Computational redesign of a three-helix minibinder against a DUF427 domain-containing protein

The target was a DUF427 domain-containing protein, of which the sequence shown may be a single domain.

Target sequence: MATGPAVCEPWRMATARWNGEVIAKSDDTVIVEGNHYFPIESVSPQYLRPSDTTTFCPWKGTANYYTLHVEGEDNSDAVWYYAEPKQEAAQIKGRVAFWKGVEVTD

Starting binder sequence: NNAGEPITEDEAYELLWEIWELFQEIYRLLRKGKGQKRKIRKKIKKIKKKLKRVFNGSENIPKKYKKLFMALGEAYLKRAEKILEMLEQ

Predicted complex (target, then binder):
Amino acid sequence: MATGPAVCEPWRMATARWNGEVIAKSDDTVIVEGNHYFPIESVSPQYLRPSDTTTFCPWKGTANYYTLHVEGEDNSDAVWYYAEPKQEAAQIKGRVAFWKGVEVTD
Amino acid sequence: NNAGEPITEDEAYELLWEIWELFQEIYRLLRKGKGQKRKIRKKIKKIKKKLKRVFNGSENIPKKYKKLFMALGEAYLKRAEKILEMLEQ
């Protein structure tokens, strides 16, 4: 682990891939509880389909979901986000995270 | 004048994808440094025009898709305005 200012890591590019496609790539992710939260504008909108699913996190608030659509295949609720995160999680507003087989590498 | 006419779900996706591409172009121009501000402002103007089409034209789109398009559009507008603000400093 480097000591002193950690300013020598210039390549912090995170990539999300599913079904043979790169669906998001960004050097501006926020990591919360081990999940990369990508800016929504780093995801091509062609991959996103609506979902009515919500879940509740006591400290982040209500999670909303999108279905991922890639090459004609759906991955239901594979994308989650917090539209109105609680104050403690404000940094993830406007960002999305991935699960359910989406490969996230950095 | 198509600014106020209803758009279809496919047209909304196409507009949002065009906006996404304009953002990729803007980020490439920002990396080139000075001398790109006029090009970036022109692309932001295109983004805002396309966003008006999405916001004003989505009345006939099913509710769950409208929710998706409004959420994306609002995020894109906020990002575009932040970039423009940075250029004006």
């Amino acid at each position: 682990m480097a000591t002193g200012p950690a300013v020598c890591e210039p390549w912090r590019m995170a990539t999300a891939r599913w079904n043979g496609e790169v669906i998001a790539k960004s050097d501006d992710t926020v990591i919360v509880e081990g999940n990369h939260y990508f800016p929504i504008e780093s995801v091509s909108p062609q991959y996103l389909r609506p979902s009515d699913t919500t879940t509740f996190c006591p400290w982040k608030g209500t999670a909303n979901y999108y279905t991922l659509h890639v090459e004609g295949e759906d991955n239901s609720d594979a994308v989650w986000y917090y539209a109105e995160p609680k104050q403690e999680a404000a940094q993830i507003k406007g960002r999305v995270a991935f699960w359910k087989g989406v490969e996230v590498t950095d | 004048n198509n600014a106020g006419e209803p758009i279809t779900e496919d047209e909304a996706y196409e507009l949002l994808w065009e906006i996404w591409e304009l953002f990729q172009e803007i980020y490439r121009l920002l990396r080139k440094g000075k001398g790109q501000k006029r090009k970036i402002r022109k692309k932001i103007k295109k983004i805002k025009k396309k966003l008006k089409r999405v916001f004003n034209g989505s009345e006939n789109i099913p509710k769950k898709y409208k929710k998706l398009f409004m959420a994306l559009g609002e995020a894109y507008l906020k990002r575009a305005e932040k970039i423009l603000e940075m250029l004006e400093q």

All structures and all binding outcomes described here were computed by models; none was measured.

1. The first mutant carried three substitutions in the starting design, the first incumbent: Tyr13→Arg and Trp20→Phe in helix 1, and Tyr65→Arg in helix 3. Tyr13 had packed against target Pro45 and hydrogen-bonded to Arg49 and to the backbone of Leu48. Trp20 had hydrogen-bonded to the backbone of Glu41 and covered Val43, Ser44 and Pro45, while Tyr65 had rested on Pro50. Predicted affinity was far lower, and the incumbent was kept. The model gave no trustworthy placement of the mutant, so its contacts cannot be described. Two arginines in place of aromatic residues, one of them near target Arg49, probably contributed.

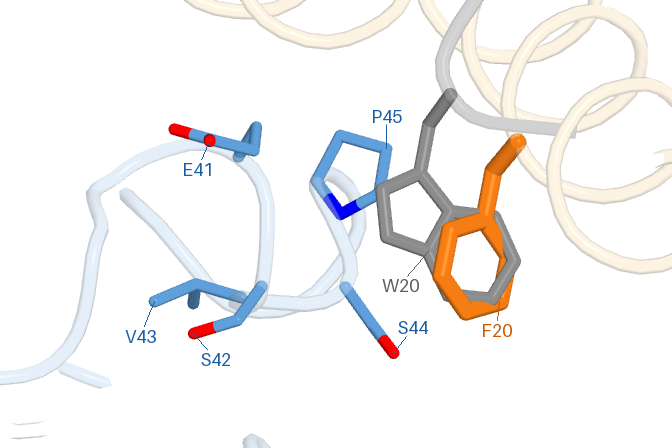
Close-up of Trp20→Phe, with the old side chain in gray, the new one in orange and target residues Glu41, Ser42, Val43, Ser44 and Pro45 in blue. Only one of the repeated predictions is pictured each time, with dashes for its possible hydrogen bonds; the discussion ignores those that don't recur across predictions.

2. The next mutant combined Gln24→Met in helix 1 with Lys64→Phe and Ala75→Leu in helix 3. Gln24 had made only marginal contact with target Glu41, Lys64 had packed against Pro50, and Ala75 had lain at the edge of Ile40. The mutant was a poorer predicted binder than the incumbent, which stayed in place. Phe64 covered both Pro50 and Asp52 and Leu75 packed on Ile40, but Tyr13 lost its packing on Pro45 and Arg79 its packing on Glu41. The added hydrophobic bulk may have cost more contact elsewhere than it gained locally.

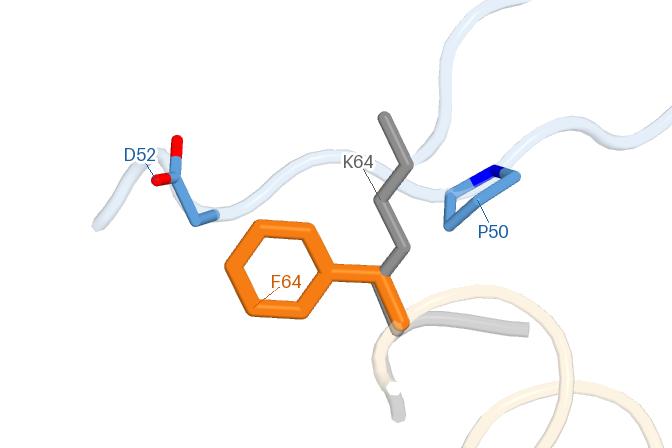
Close-up of Lys64→Phe, with target residues Pro50 and Asp52.

3. Two helix 3 substitutions followed, Lys67→Gln and Arg79→Tyr. Lys67 had made slight contact with target Asn64; Arg79 had packed on Glu41 and formed a salt bridge with it. The changes were expected to reduce affinity, and the incumbent was unchanged. Tyr79 still packed on Glu41, and Gln67 had no lasting contact. Elsewhere, Lys64 gained a salt bridge with Asp52 and Leu72 gained packing on Pro45. Since these gains did not compensate, the lost charge pairing at Glu41 is a plausible cause.

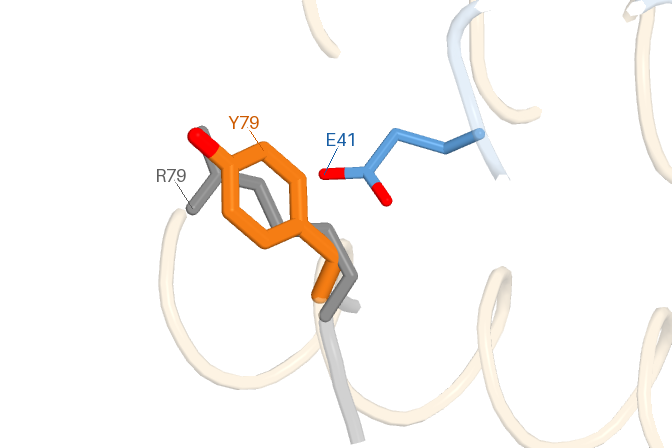
Close-up of Arg79→Tyr, with target residue Glu41.

4. This mutant paired Tyr13→Arg with Leu72→Asn in helix 3. Tyr13 had the contacts with Pro45, Leu48 and Arg49 described above, and Leu72 had packed on target Ile40 and Leu48. It was a much poorer predicted binder, and the incumbent stood. Again no reliable pose emerged. A likely reason is polarity: a charged and a polar side chain had replaced two residues that packed on the target, though their effects cannot be separated.

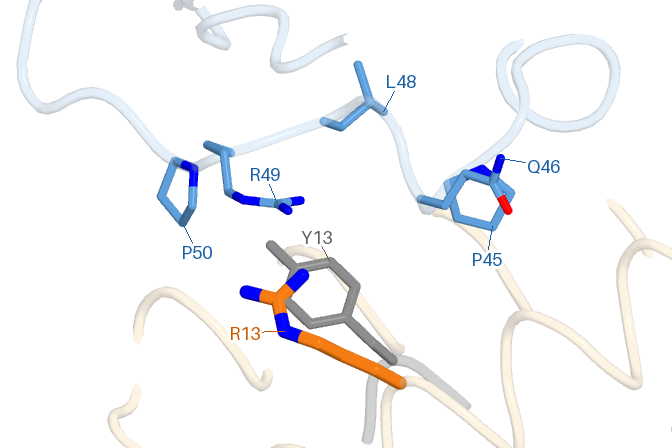
Close-up of Tyr13→Arg, with target residues Pro45, Gln46, Leu48, Arg49 and Pro50.

5. Three helix 3 positions were then changed together: Tyr65→Leu, Lys67→His and Tyr76→Arg. Tyr65 had packed on target Pro50, Lys67 had brushed Asn64, and Tyr76 had packed on Glu41. Predicted affinity fell by a large margin, leaving the incumbent in place. No dependable pose was obtained, so the contacts offer no explanation; loss of the aromatic ring at position 65 is one possibility among the three changes.

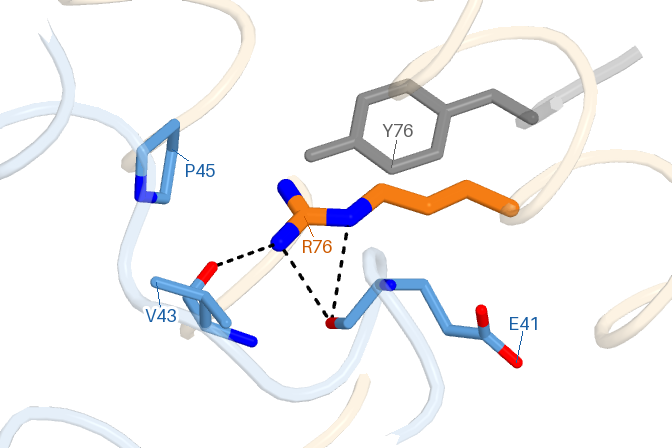
Close-up of Tyr76→Arg, with target residues Glu41, Val43 and Pro45.

6. The sixth mutant carried Tyr65→Gln, Ala71→Gly and Ala75→Leu, all in helix 3. Tyr65 had packed on target Pro50, while Ala71 and Ala75 had made only fleeting contact with Tyr66 and Ile40 respectively. The substitutions were expected to reduce affinity greatly, and the incumbent was retained. Yet Gln65 still packed on Pro50, Leu75 packed on Ile40, and Lys64 gained a salt bridge with Asp52; only the faint touch at position 71 disappeared. The contacts do not account for so large a drop, although glycine's flexibility may have weakened the helix.

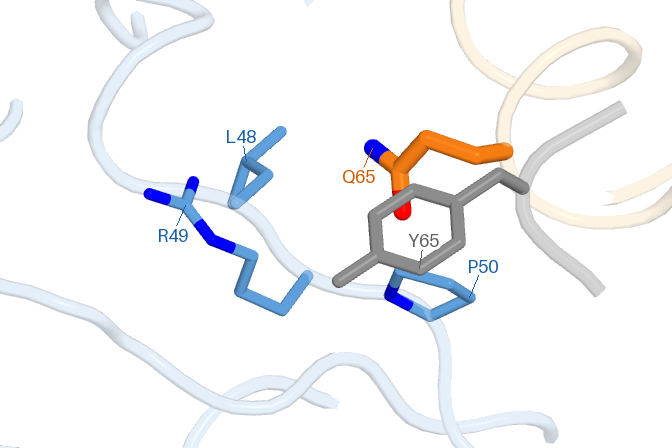
Close-up of Tyr65→Gln, with target residues Leu48, Arg49 and Pro50.

7. Here Trp20→Phe was combined with Tyr76→Ser. Trp20 had hydrogen-bonded to the backbone of target Glu41 and packed on Val43, Ser44 and Pro45; Tyr76 had packed on Glu41. The double mutant was a better predicted binder and became the new incumbent. Phe20 packed on Ser42, Val43, Ser44 and Pro45 without the hydrogen bond, and Ser76 only grazed Glu41. Nearby, Ala75 now packed on Glu41, Arg79 added a salt bridge with Asp28, and Lys64 paired with Asp52. Smaller side chains may have left room for these contacts, but the two substitutions were not tested apart.

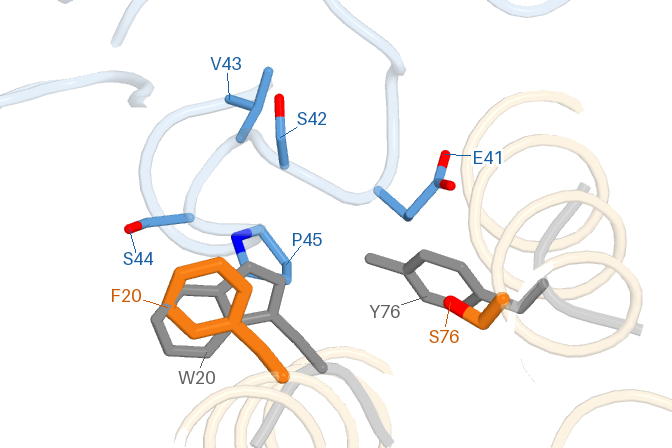
Close-up of Trp20→Phe and Tyr76→Ser, with target residues Glu41, Ser42, Val43, Ser44 and Pro45.

8. Tyr13→Trp and Arg79→Lys were introduced next. In the new incumbent, Tyr13 packed on target Pro45, Gln46 and Arg49 and hydrogen-bonded to the backbone of Leu48; Arg79 packed on Glu41 and formed salt bridges with Asp28 and Glu41. Predicted affinity was far lower, so the incumbent remained. Trp13 kept Pro45 and Gln46 but lost Arg49 and the hydrogen bond, while Lys79 kept its packing and the salt bridge with Asp28 but not the one with Glu41. The loss of these polar interactions probably mattered, in proportions that cannot be assigned.

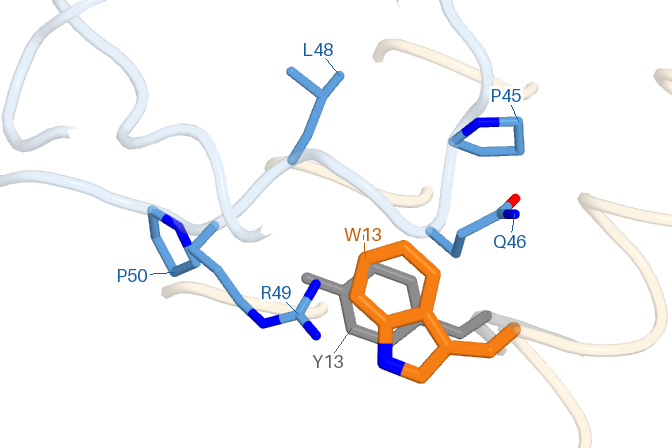
Close-up of Tyr13→Trp, with target residues Pro45, Gln46, Leu48, Arg49 and Pro50.

9. A further helix 3 mutant contained Tyr65→Glu, Leu72→Phe and Ala75→Arg. Tyr65 had packed on target Pro50, Leu72 on Ile40 and Pro45, and Ala75 on Glu41. It was a far poorer predicted binder than the incumbent, which was kept. Contacts had nevertheless multiplied: Phe72 added Glu41 to its predecessor's partners, and Arg75 packed on Ile40, Glu41 and Gly94 and formed a salt bridge with Glu41. Glu65 stayed on Pro50. Arg75 also lay close to target Arg95, and repulsion between the two positive charges may have been part of the penalty.

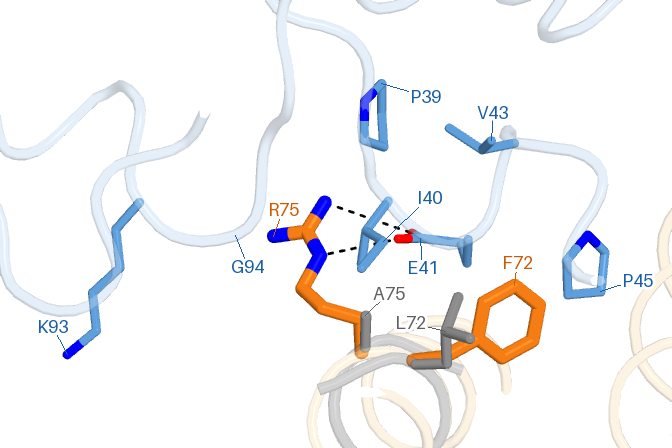
Close-up of Ala75→Arg and Leu72→Phe, with target residues Pro39, Ile40, Glu41, Val43, Pro45, Lys93 and Gly94.

10. The substitutions Phe20→His and Arg79→Asp were then made together. Phe20 had packed on target Ser42, Val43, Ser44 and Pro45, and Arg79 had formed salt bridges with Asp28 and Glu41. The mutant was expected to bind less tightly, and the incumbent stayed. His20 retained only Ser44 and Pro45, and Asp79 sat against Glu41. Placing a negative charge beside another, where there had been an attraction, is a likely reason.

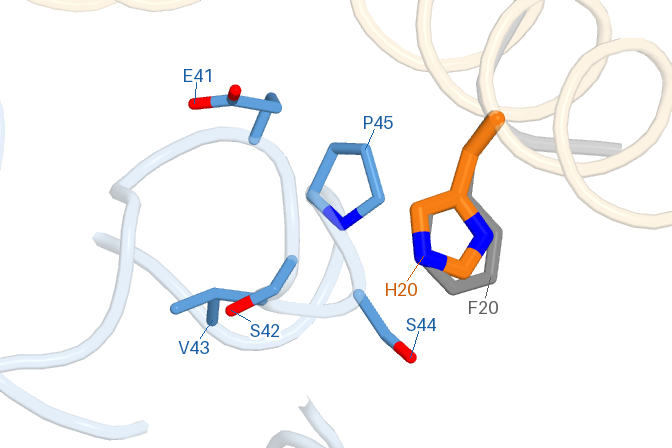
Close-up of Phe20→His, with target residues Glu41, Ser42, Val43, Ser44 and Pro45.

11. Three helix 1 substitutions came next: Glu9→Ile, Trp17→Tyr and Phe23→Leu. Trp17 had packed on target Gln46, whereas Glu9 and Phe23 had made no stable contact. Together they were expected to enhance affinity, and this mutant became the incumbent. Tyr17 still packed on Gln46, Leu23 now packed on Glu41, and Ile9 remained away from the target. The new contact from Leu23 may have helped, but no single substitution can be credited.

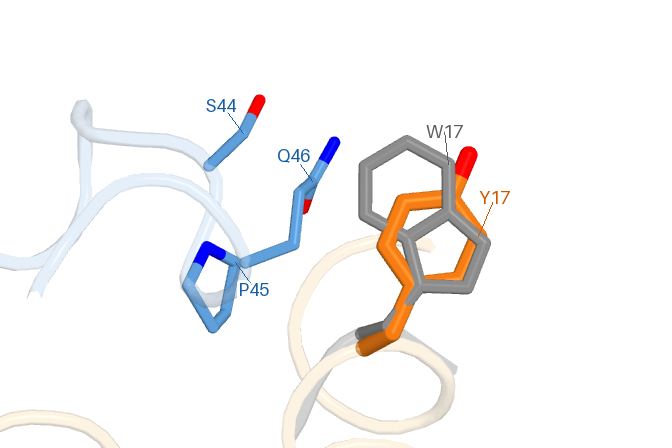
Close-up of Trp17→Tyr, with target residues Ser44, Pro45 and Gln46.

12. Helix 3 was altered at Lys64→Asn, Tyr65→Glu and Arg79→Asn. Lys64 had packed on target Pro50 and paired with Asp52, Tyr65 had packed on Pro50, and Arg79 had salt bridges with Asp28 and Glu41, despite lying near the like-charged Arg95. Predicted affinity dropped sharply, and the incumbent was retained. Asn64 and Asn79 formed hydrogen bonds with Asp52 and Glu41, Glu65 stayed on Pro50, and Phe20 regained Ser42. The removal of two positive charges facing acidic target residues is a probable contributor.

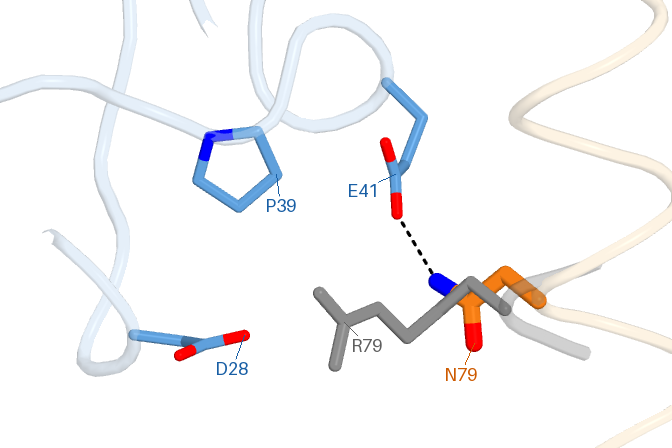
Close-up of Arg79→Asn, with target residues Asp28, Pro39 and Glu41.

13. This mutant joined Tyr13→His and Leu16→Ile in helix 1 to Arg79→His in helix 3. Tyr13 had packed on target Pro45, Gln46 and Arg49 and hydrogen-bonded to Arg49 and the Leu48 backbone; Leu16 had packed on Pro45, and Arg79 had paired with Asp28 and Glu41. It was a much poorer predicted binder, so the incumbent held. His13 packed only on Arg49 and hydrogen-bonded to the Pro45 backbone, Ile16 kept Pro45, and His79 packed on and hydrogen-bonded to Glu41. Tyr17 gained Pro45. The smaller ring at position 13 and the lost salt bridges both offer plausible reasons.

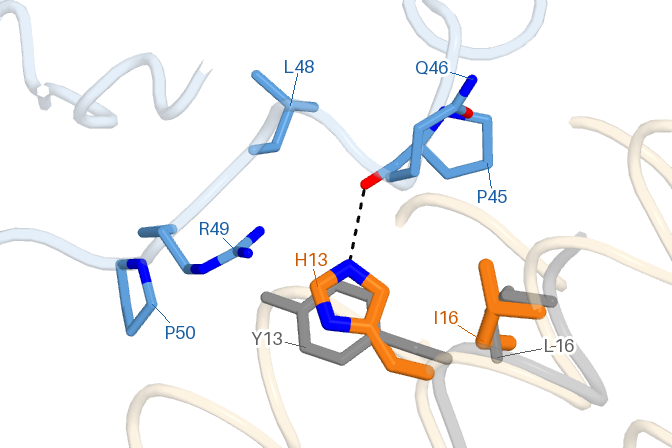
Close-up of Tyr13→His and Leu16→Ile, with target residues Pro45, Gln46, Leu48, Arg49 and Pro50.

14. Tyr65→Val and Ala75→Gly were combined in helix 3. Tyr65 had packed on target Pro50 and Ala75 on Glu41. Affinity was predicted to be far lower, and the incumbent was unchanged. No pose could be relied upon, so the contacts are silent on the cause; both substitutions removed side-chain bulk from the interface, which may have mattered.

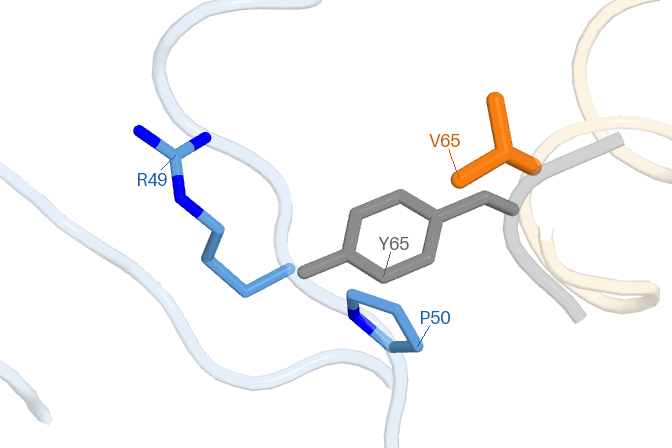
Close-up of Tyr65→Val, with target residues Arg49 and Pro50.

15. The next set was Leu23→Lys in helix 1 with Leu68→Ile and Ala75→Leu in helix 3. Leu23 and Ala75 had both packed on target Glu41, and Leu68 on Leu48, Arg49 and Tyr66. The outcome was a much poorer predicted binder, and the incumbent stayed. Most contacts survived: Lys23 packed on Glu41 and hydrogen-bonded to its backbone, Ile68 added Pro50, and Leu75 stayed on Glu41. Only the packing of Arg79 on Glu41 was lost, which hardly explains the size of the fall.

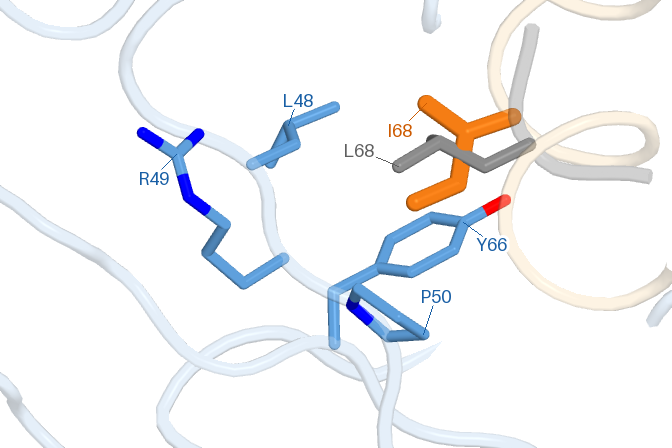
Close-up of Leu68→Ile, with target residues Leu48, Arg49, Pro50 and Tyr66.

16. Two helix 1 substitutions, Tyr17→Gln and Phe20→Trp, were examined together. Tyr17 had packed on target Gln46, and Phe20 on Val43, Ser44 and Pro45. Predicted affinity was essentially unchanged, and the incumbent was not replaced. Gln17 packed on Gln46 and formed hydrogen bonds with Ser44 and the Gln46 backbone; Trp20 packed on Ser44 and Pro45 and hydrogen-bonded to the Ser42 backbone. The new polar contacts may have offset the lost packing on Val43.

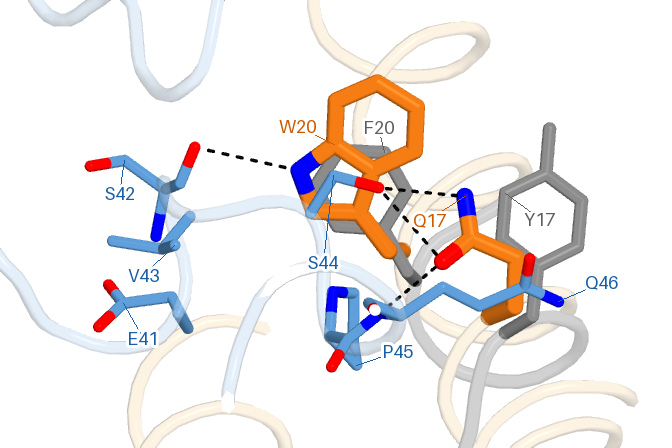
Close-up of Phe20→Trp and Tyr17→Gln, with target residues Glu41, Ser42, Val43, Ser44, Pro45 and Gln46.

17. Helix 3 then received Lys64→Tyr, Tyr65→Met and Ser76→Arg. Lys64 had packed on target Pro50 and paired with Asp52, Tyr65 had packed on Pro50, and Ser76 had scarcely met Glu41. The mutant was expected to have far lower affinity, and the incumbent was kept. The binder moved on the target. Arg76 formed salt bridges with Asp28 and Glu41 and packed on Pro39, Glu41 and Gly94, but lay near Arg95. Phe20 reached Ile40 and Glu41, and Gln24 hydrogen-bonded to the Glu41 backbone. Tyr64 held Pro50, Met65 lost it, and Tyr13 lost its packing on Pro45 and Arg49 and its hydrogen bond to Leu48. The bulky, charged Arg76 may have helped to displace the binder.

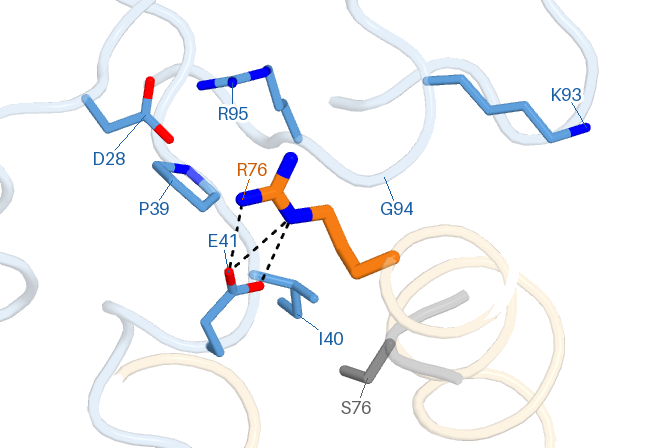
Close-up of Ser76→Arg, with the old binder laid onto the new pose and target residues Asp28, Pro39, Ile40, Glu41, Lys93, Gly94 and Arg95.

18. Phe55→Met and Asn56→Tyr in helix 2 were combined with Ala71→Ile in helix 3. Neither helix 2 residue had contacted the target steadily, and Ala71 had only skimmed Ile40 and Tyr66. The mutant was predicted to bind about as well as the incumbent, which was retained. Ile71 packed on Ile40 and Phe20 gained Ser42, but Ala75 lost Glu41; positions 55 and 56 stayed clear of the target. Small gains and losses in packing may simply have balanced.

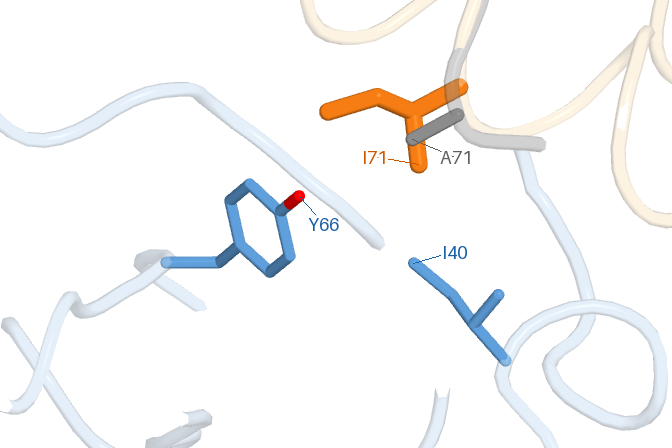
Close-up of Ala71→Ile, with target residues Ile40 and Tyr66.

19. Another mutant combined Tyr17→Ile and Leu23→Asn in helix 1 with Lys64→Leu in helix 3. Tyr17 had packed on target Gln46, Leu23 on Glu41, and Lys64 on Pro50 while pairing with Asp52. It was a poorer predicted binder, and the incumbent remained. Ile17 packed on Pro45 instead of Gln46, Asn23 stayed on Glu41, and Leu64 covered Pro50 and Asp52. The binder's Tyr27 also gained a hydrogen bond to target Asp27. Leucine cannot form the salt bridge that lysine had made with Asp52, a likely part of the loss.

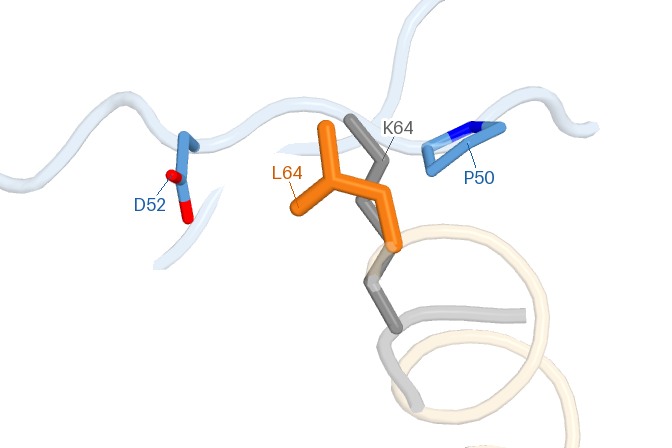
Close-up of Lys64→Leu, with target residues Pro50 and Asp52.

The best design overall was the mutant from paragraph 11, which carried Glu9→Ile, Trp17→Tyr, Trp20→Phe, Phe23→Leu and Tyr76→Ser relative to the start. It was a far better predicted binder than the starting design.

Final binder sequence: NNAGEPITIDEAYELLYEIFELLQEIYRLLRKGKGQKRKIRKKIKKIKKKLKRVFNGSENIPKKYKKLFMALGEASLKRAEKILEMLEQ

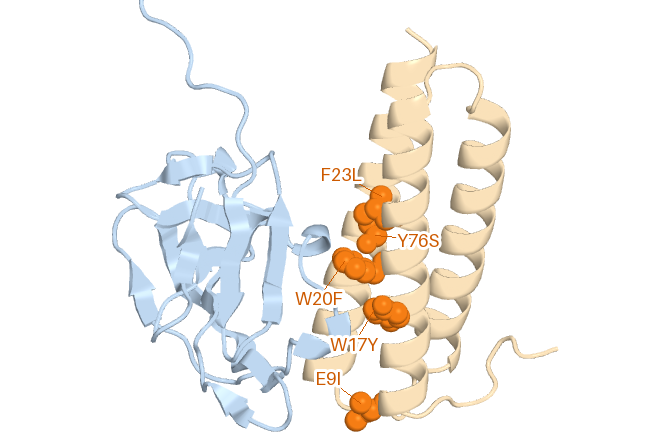
The whole final complex, with the target in pale blue, the binder in pale orange and the side chains that differ from the start shown as orange spheres.

What this target wants from a binder, as far as the predictions show, is two helices that cover its proline-rich surface and place positive charge beside its acidic residues. In helix 1, the predictions favored tyrosine at position 13, where it combined packing on Pro45, Gln46 and Arg49 with hydrogen bonding; every mutant with Arg, Trp or His there fared much worse. Position 20 suited a large aromatic residue over Ser44 and Pro45, with Phe and Trp both accommodated. Position 17 was more permissive, and Leu23 was favored against Glu41.

In helix 3, tyrosine at position 65 was favored over Pro50. All mutants with a non-aromatic residue there fared much worse, even when contact with the proline persisted. Leu68 and Leu72 supplied hydrophobic packing around Leu48 and its neighbors. Lysine at position 64 and arginine at position 79 suited Asp52 and the Asp28–Glu41 pair respectively, and no replacement for either was favored. Small residues at positions 75 and 76 belonged to the best design. The predictions advise against acidic residues facing Glu41, additional arginines near Arg95, and added bulk judged by contact count alone. Because nearly every substitution was tested in company, these are preferences of position and chemistry, not isolated effects.